Interviewer: What is the starting design, and how does it sit on its target?

The target, a copper-binding protein from Weissella: MANFKVTMQLDDLSCPSCMIKIQKALTGQPGLSKLNVLFNASKIKLVLDDTANNIENIQNILNHLGYPVQKVTVKE

The starting minibinder: SISARVRRLQELRDQIRAAKTLAEKERLAIEAFGISDYIYEWLDDNGGKADDSNPDYRATTNTVLDILAILAAAEAAG

In silico complex, binder last:
Amino acid sequence: MANFKVTMQLDDLSCPSCMIKIQKALTGQPGLSKLNVLFNASKIKLVLDDTANNIENIQNILNHLGYPVQKVTVKE
Amino acid sequence: SISARVRRLQELRDQIRAAKTLAEKERLAIEAFGISDYIYEWLDDNGGKADDSNPDYRATTNTVLDILAILAAAEAAG
Repeated sequence: MANFKVTMQLDDLSCPSCMIKIQKALTGQPGLSKLNVLFNASKIKLVLDDTANNIENIQNILNHLGYPVQKVTVKE
Repeated sequence: SISARVRRLQELRDQIRAAKTLAEKERLAIEAFGISDYIYEWLDDNGGKADDSNPDYRATTNTVLDILAILAAAEAAG
């Protein structure tokens, strides 16, 4: 019961190098699985183990990379 | 069909690998990511399982990761 489907809406991604940066930064994080960066939709979809990570940490990483999160949707 | 979209995505990956410039690889990758976005949204919304038990999900994810690796290598070389 610790796994949540998370969708994060970003500002429009302008180039594929943005996907590379996001993919690399989040792949190294604990508690994230099924990580998919949707370039044209400018969304990140992942499954979160909330005992190992949290949404605030993920948002902070993306903000520091220059990809501010506009909206977060969480579903079980 | 999703399987047909996966096959086209894989064809684009092969074209990206063969393309001569980073700019051309990036143009093809944008087309490929339109396809992968559609597949991911469809699996999430339409009863497919967006997980590793689904061969279309696996093939899509592996192909996207291949494309990103090709782009990263091309950026490093240029």

Designer: It binds through its second and third helices in the model. Binder I30, F33, L68 and L71 cover a patch formed by target P16, M19, I20 and F39, while binder D37, E41 and D44 face the target's strands and an adjoining loop. All structures and outcomes here are predictions, with no affinity measurements behind them.

Interviewer: Take A50V/D51S/E75R. Loop residue D51 rests against target K34, A50 grazes it, and E75 in helix 3 skims target S17 and I20.

Designer: Predicted affinity is essentially unchanged, so the starting design remains the current lead. V50 takes over the packing on target K34 from position 51, and R75 stays peripheral.

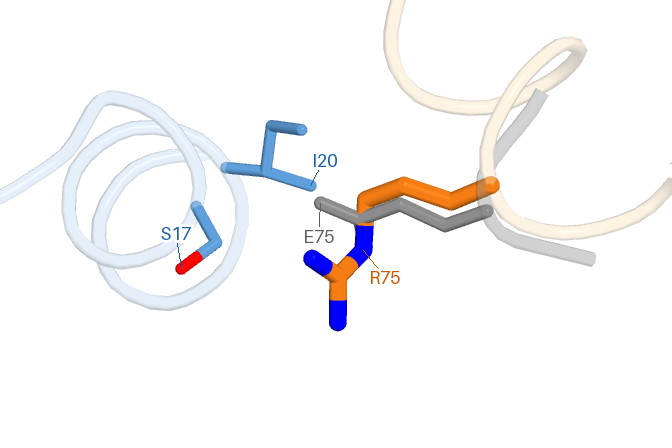
E75R beside target S17 and I20, with the old side chain gray, the new one orange and target residues blue. The close-ups each come from a single predicted structure, whose polar contacts are dashed; a bond that most other predictions lack is treated as absent in the text.

Interviewer: What about Y57Q? This helix 3 tyrosine lies against target N36 and hydrogen-bonds to it.

Designer: The predicted effect is negative. Q57 keeps the bond and leans on target K34, but binder E26 and I30 lose their packing on the target. The smaller side chain may let the binder shift without compensation.

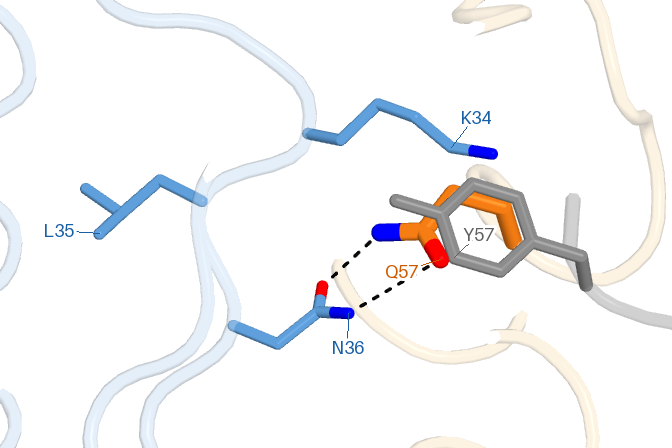
Y57Q with target K34, L35 and N36.

Interviewer: And K49Y, at a loop position with no consistent target contact?

Designer: The predicted effect is neutral, and the change is set aside. Y49 hydrogen-bonds to target N36 and the backbone of target K34 and K45. Other contacts come and go, including a lost salt bridge from binder D44 to target K5, so the trade may be even.

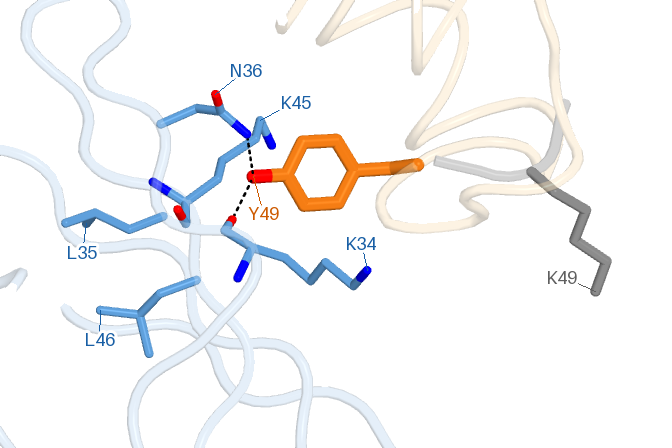
K49Y near target K34, N36 and K45, with the old binder laid onto the new pose.

Interviewer: L65 in helix 3 sits against target Q23. What does L65T do?

Designer: It gives a predicted loss. Threonine makes no lasting contact, and binder L68 also leaves target Q23. Leucine's reach probably keeps this edge closed.

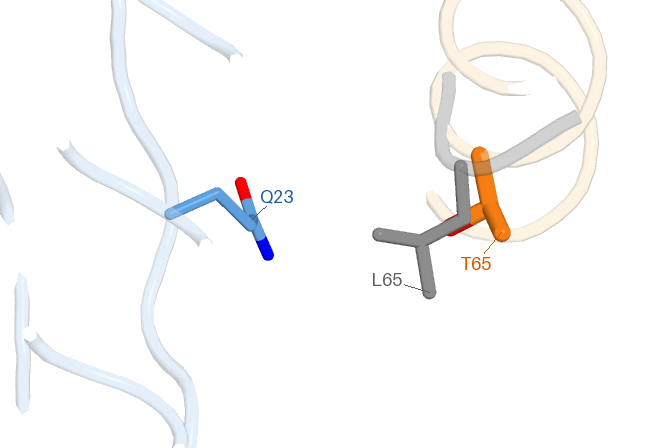
L65T beside target Q23.

Interviewer: How does Y57E fare, again replacing the tyrosine on target N36?

Designer: Predicted affinity increases, and this design becomes the current lead. E57 keeps the hydrogen bond. Binder D44 gains a salt bridge and a backbone hydrogen bond with target K75, and binder G48 bonds to target K5, though some packing on target P16 and K34 goes. Since glutamine has a similar shape and does worse, negative charge probably suits this lysine-rich face.

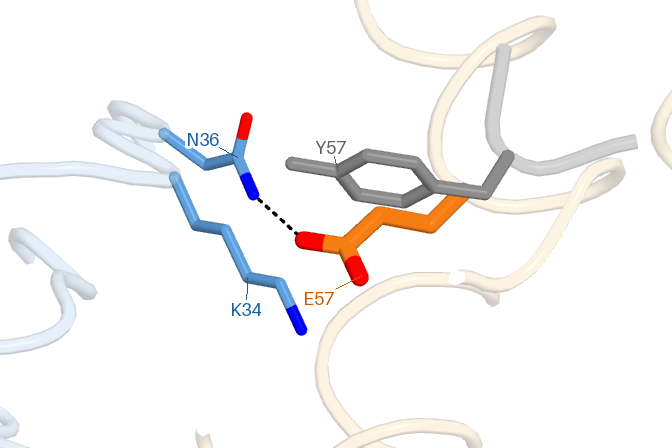
Y57E with target K34 and N36.

Interviewer: What happens with V64K? The valine, in helix 3, only brushes target M19.

Designer: There is a large predicted loss. K64 reaches the backbone of target V37, but binder D44 loses its links to target K75 and its packing on target K45. A long, charged side chain probably fits poorly so close to the hydrophobic patch.

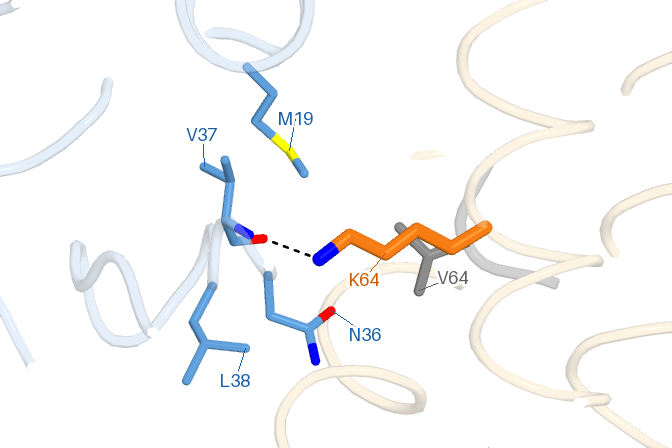
V64K among target M19, N36, V37 and L38.

Interviewer: E41 in helix 2 lies on target L38 and forms salt bridges with target K43 and K45. What about E41A?

Designer: Predicted affinity decreases sharply. Alanine keeps none of those contacts, and binder D44 also lets go of target K75. The glutamate appears to anchor the surrounding charge network.

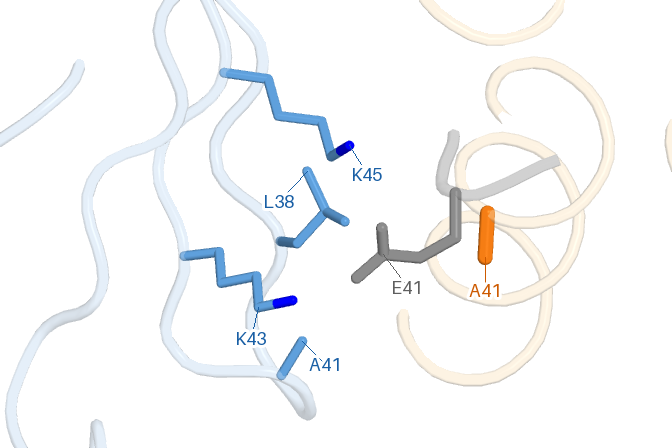
E41A with target L38, K43 and K45.

Interviewer: And I30T, where the helix 2 isoleucine meets target F39?

Designer: The predicted effect is negative. T30 makes a backbone hydrogen bond with target N40 but gives up target F39, and binder F33 slips off target P16 and M19. A small polar residue seems to cover this patch less well.

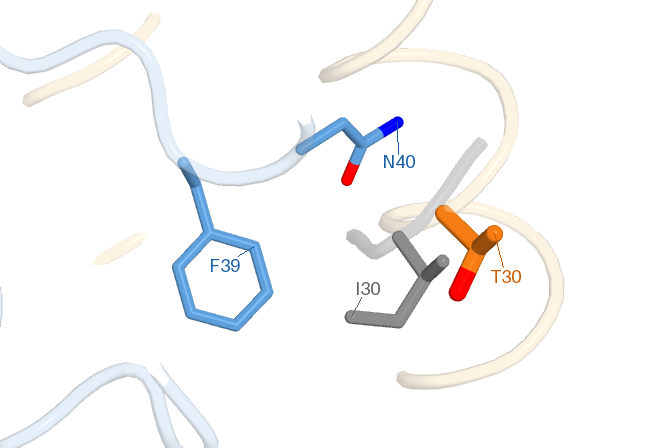
I30T beside target F39 and N40.

Interviewer: Consider I16V/L28I/G34I. I16 in helix 1 and L28 in helix 2 make no regular target contact, and G34 just grazes target N40.

Designer: Together they bring a predicted gain and become part of the current lead. Their own contacts hardly differ, but binder I30 regains target P16 and adds a backbone hydrogen bond with target N40. Replacing a helical glycine or repacking the core might steady helix 2, but no single change can be credited.

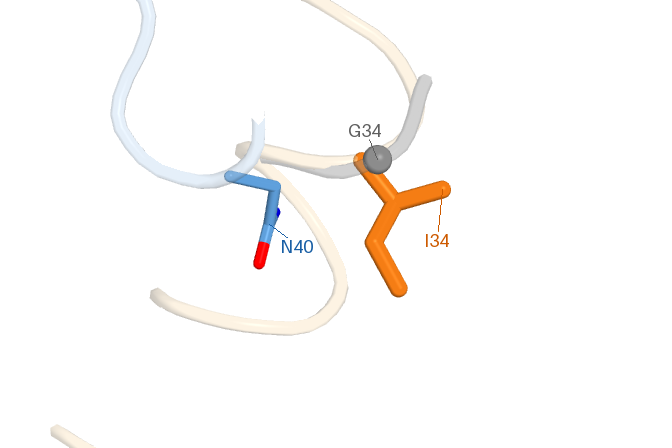
G34I beside target N40.

Interviewer: L71 in helix 3 touches target P16. Does L71I matter?

Designer: Predicted affinity holds about level, so leucine stays. Isoleucine covers the same proline, although binder I30 loses it. Either hydrophobic shape seems acceptable.

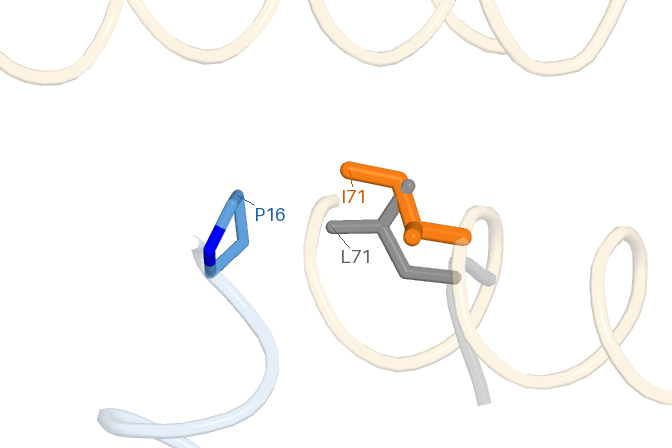
L71I against target P16.

Interviewer: What about K49Y/E57Y/T61K? K49 now skims target K5, K34 and E76, while E57 and its helix 3 neighbor T61 hydrogen-bond to target N36.

Designer: The combination is a predicted loss. Y49 bonds to the target's strands again and Y57 holds target N36, but K61 hardly reaches it, and binder F33 leaves target P16. Losing the acid at 57 and the bond at 61 could both contribute.

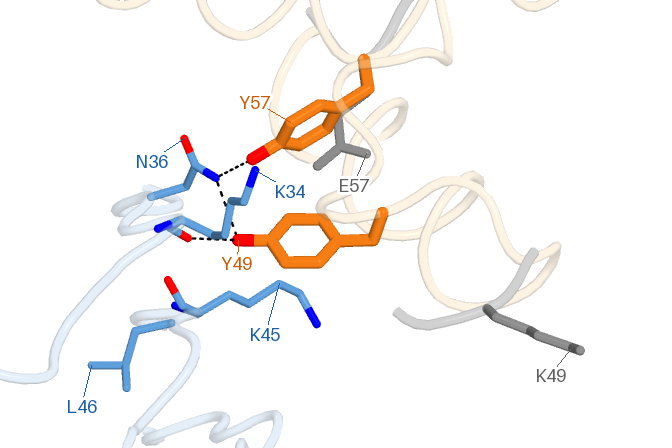
K49Y and E57Y near target K34, N36 and K45, with the old binder laid onto the new pose.

Interviewer: And K49E, reversing the charge beside those same target residues, K5, K34 and E76?

Designer: Predicted affinity decreases. E49 is equally peripheral, while binder I30 and D44 lose backbone hydrogen bonds to target N40 and K5. Repulsion from target E76 is possible, but the contacts give no clear explanation.

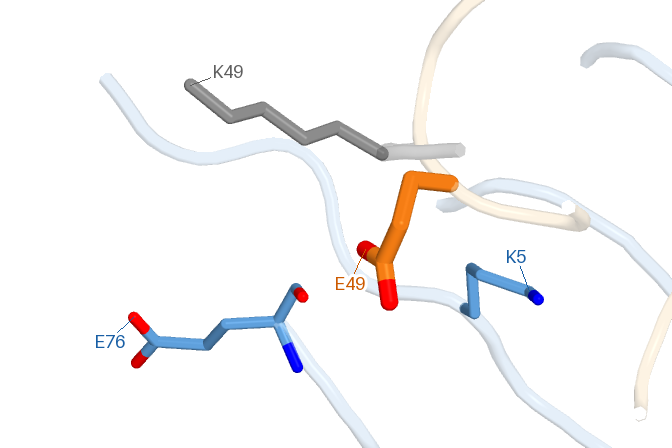
K49E near target K5 and E76.

Interviewer: Loop residue A50 now nestles against target N3, K5 and V47, with a backbone hydrogen bond to target K34. How does A50F do?

Designer: Its predicted effect is negative. The ring adds target F4, but the bond to K34 goes, as do links from binder Y40 to target N36 and binder D44 to target K5 and K75. The bulk probably displaces the loop.

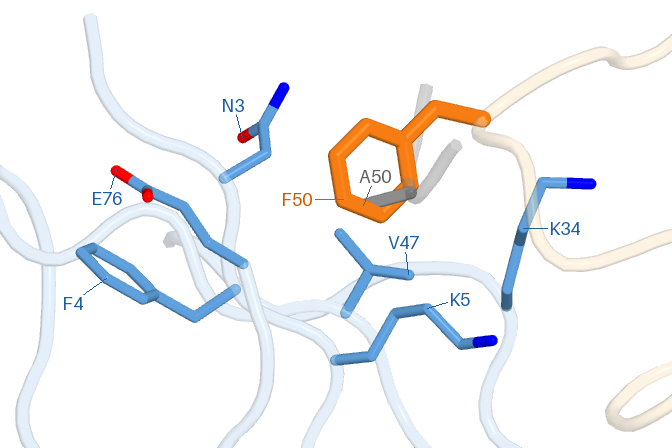
A50F among target N3, F4, K5 and V47.

Interviewer: What of E75Y? The glutamate only skims target S17.

Designer: That is a predicted gain, and it joins the current lead. Y75 lies against target S17 and I20, with other contacts intact. Its ring probably extends the hydrophobic cover, which arginine did not do in the earlier combination.

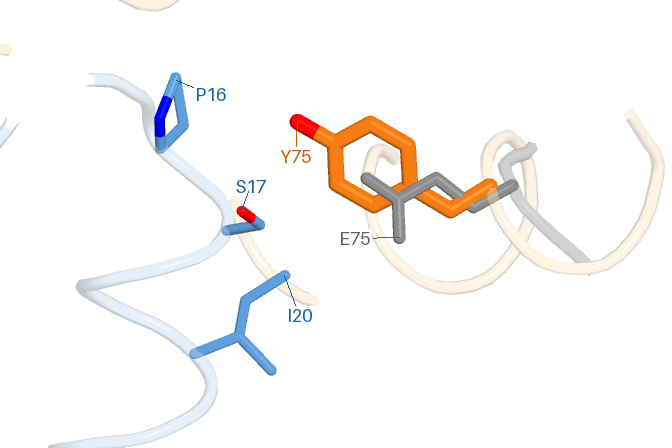
E75Y with target P16, S17 and I20.

Interviewer: F33 in helix 2 spans target P16, M19 and F39. What follows from F33M?

Designer: A large predicted loss. Methionine keeps target M19 and F39 and makes a backbone hydrogen bond with target N40, but misses target P16. Binder I30 and D44 also lose backbone bonds. A broad, rigid ring seems to fill this site better than a flexible chain.

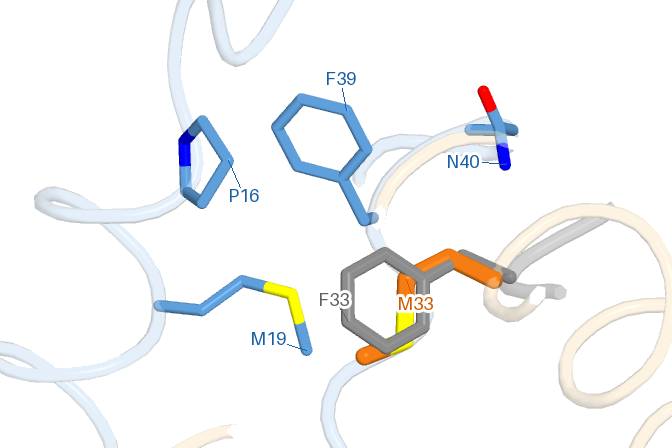
F33M among target P16, M19, F39 and N40.

Interviewer: Take D37L/E41Q/D44S in helix 2. D37 hydrogen-bonds to the backbone of target F39, N40 and A41. E41 pairs with target K43 and K45, and D44 with target K5, K45 and K75.

Designer: The predicted effect is strongly negative. The binder has no reliable placement, so its new contacts cannot be read. Removing these acids together probably dismantles the polar side of the interface, though their separate shares are unknown.

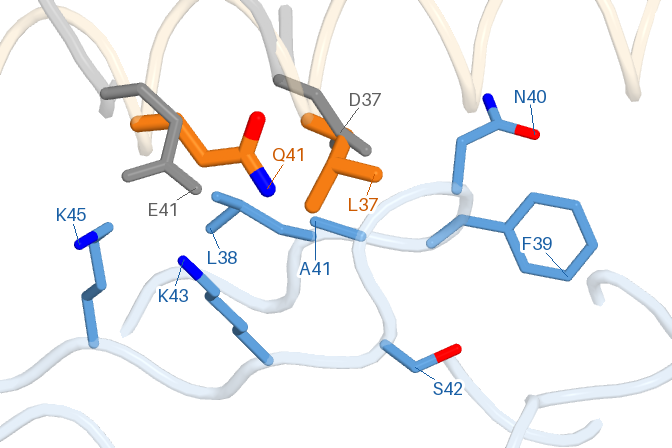
E41Q and D37L near target F39, N40, K43 and K45, with the variant laid onto the earlier design's pose.

Interviewer: And E57Y/T61R/L68V in helix 3? E57 now sits loosely by target K34 and N36, T61 bonds to that asparagine, and L68 covers target M19 and I20.

Designer: Predicted affinity decreases steeply. Y57 bonds to target N36, but R61 only brushes it, and V68 no longer reaches target I20. Binder D44 also loses target K75. Both the charge shift and the thinner packing may be responsible.

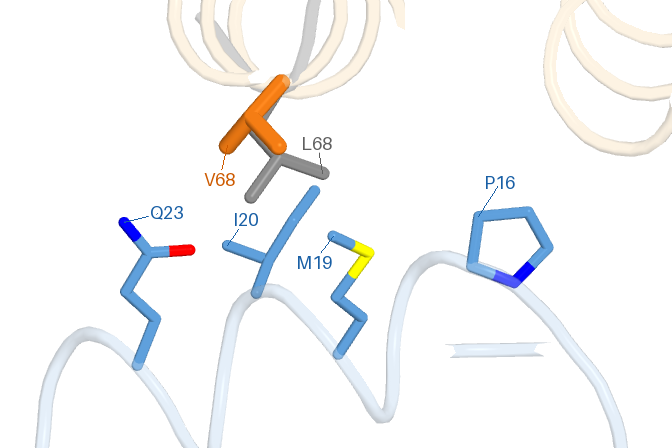
L68V with target P16, M19, I20 and Q23.

Interviewer: What does E57N alone do to that light contact with target K34 and N36?

Designer: It produces a predicted loss. N57 only grazes target N36, while binder D44 loses target K75 and binder A50 loses target N3. This again suggests that the charge at 57 matters more than direct contact.

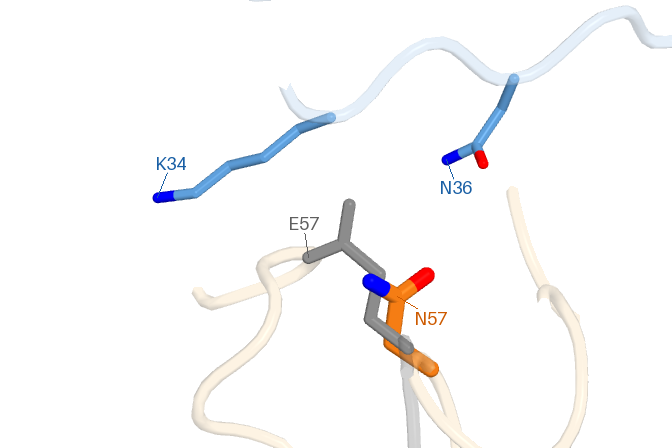
E57N beside target K34 and N36.

Interviewer: A72 in helix 3 lightly touches target I20. How about A72R?

Designer: The predicted effect is negligible, and alanine stays. Arginine lies against target I20, but that extra contact at the rim apparently adds little.

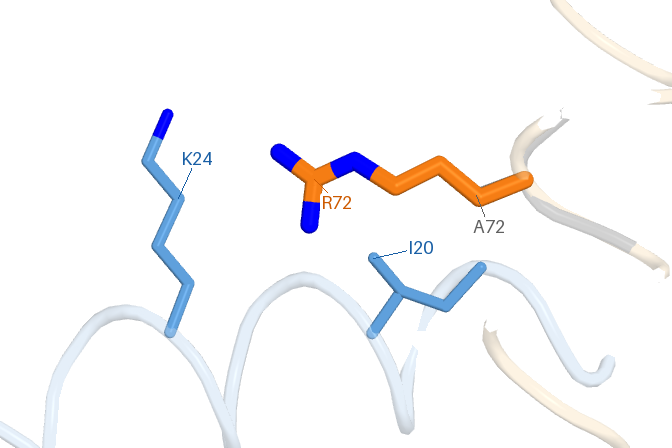
A72R near target I20 and K24.

Interviewer: Which design is best overall?

Designer: The one carrying I16V/L28I/G34I/Y57E/E75Y, with a large predicted gain over the start and a confidently modelled interface.

Its sequence: SISARVRRLQELRDQVRAAKTLAEKERIAIEAFIISDYIYEWLDDNGGKADDSNPDERATTNTVLDILAILAAAYAAG

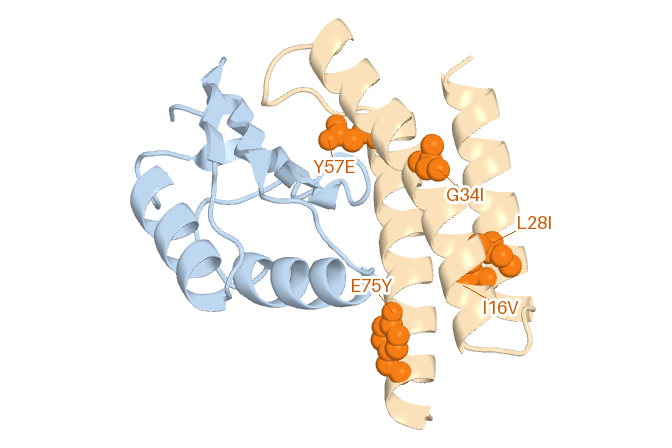
The final complex, with the target pale blue, the binder pale orange and side chains that differ from the start as orange spheres.

Interviewer: So what does this target want from a binder?

Designer: The predictions favor hydrophobic cover over target P16, M19, I20 and F39. On the binder, that means an aromatic ring at 33, isoleucine at 30, leucine at 68, leucine or isoleucine at 71, and tyrosine at 75, with L65 reaching target Q23.

On the polar side, they favor keeping binder D37 against the target backbone, E41 and D44 against the target lysines, glutamate at 57, and Y40 and T61 bonded to target N36.

They disfavor removing those acids, shrinking the hydrophobic side chains, and placing lysine at 64, glutamate at 49 or a bulky ring at 50. A new contact often brings no predicted gain when it disturbs those already in place.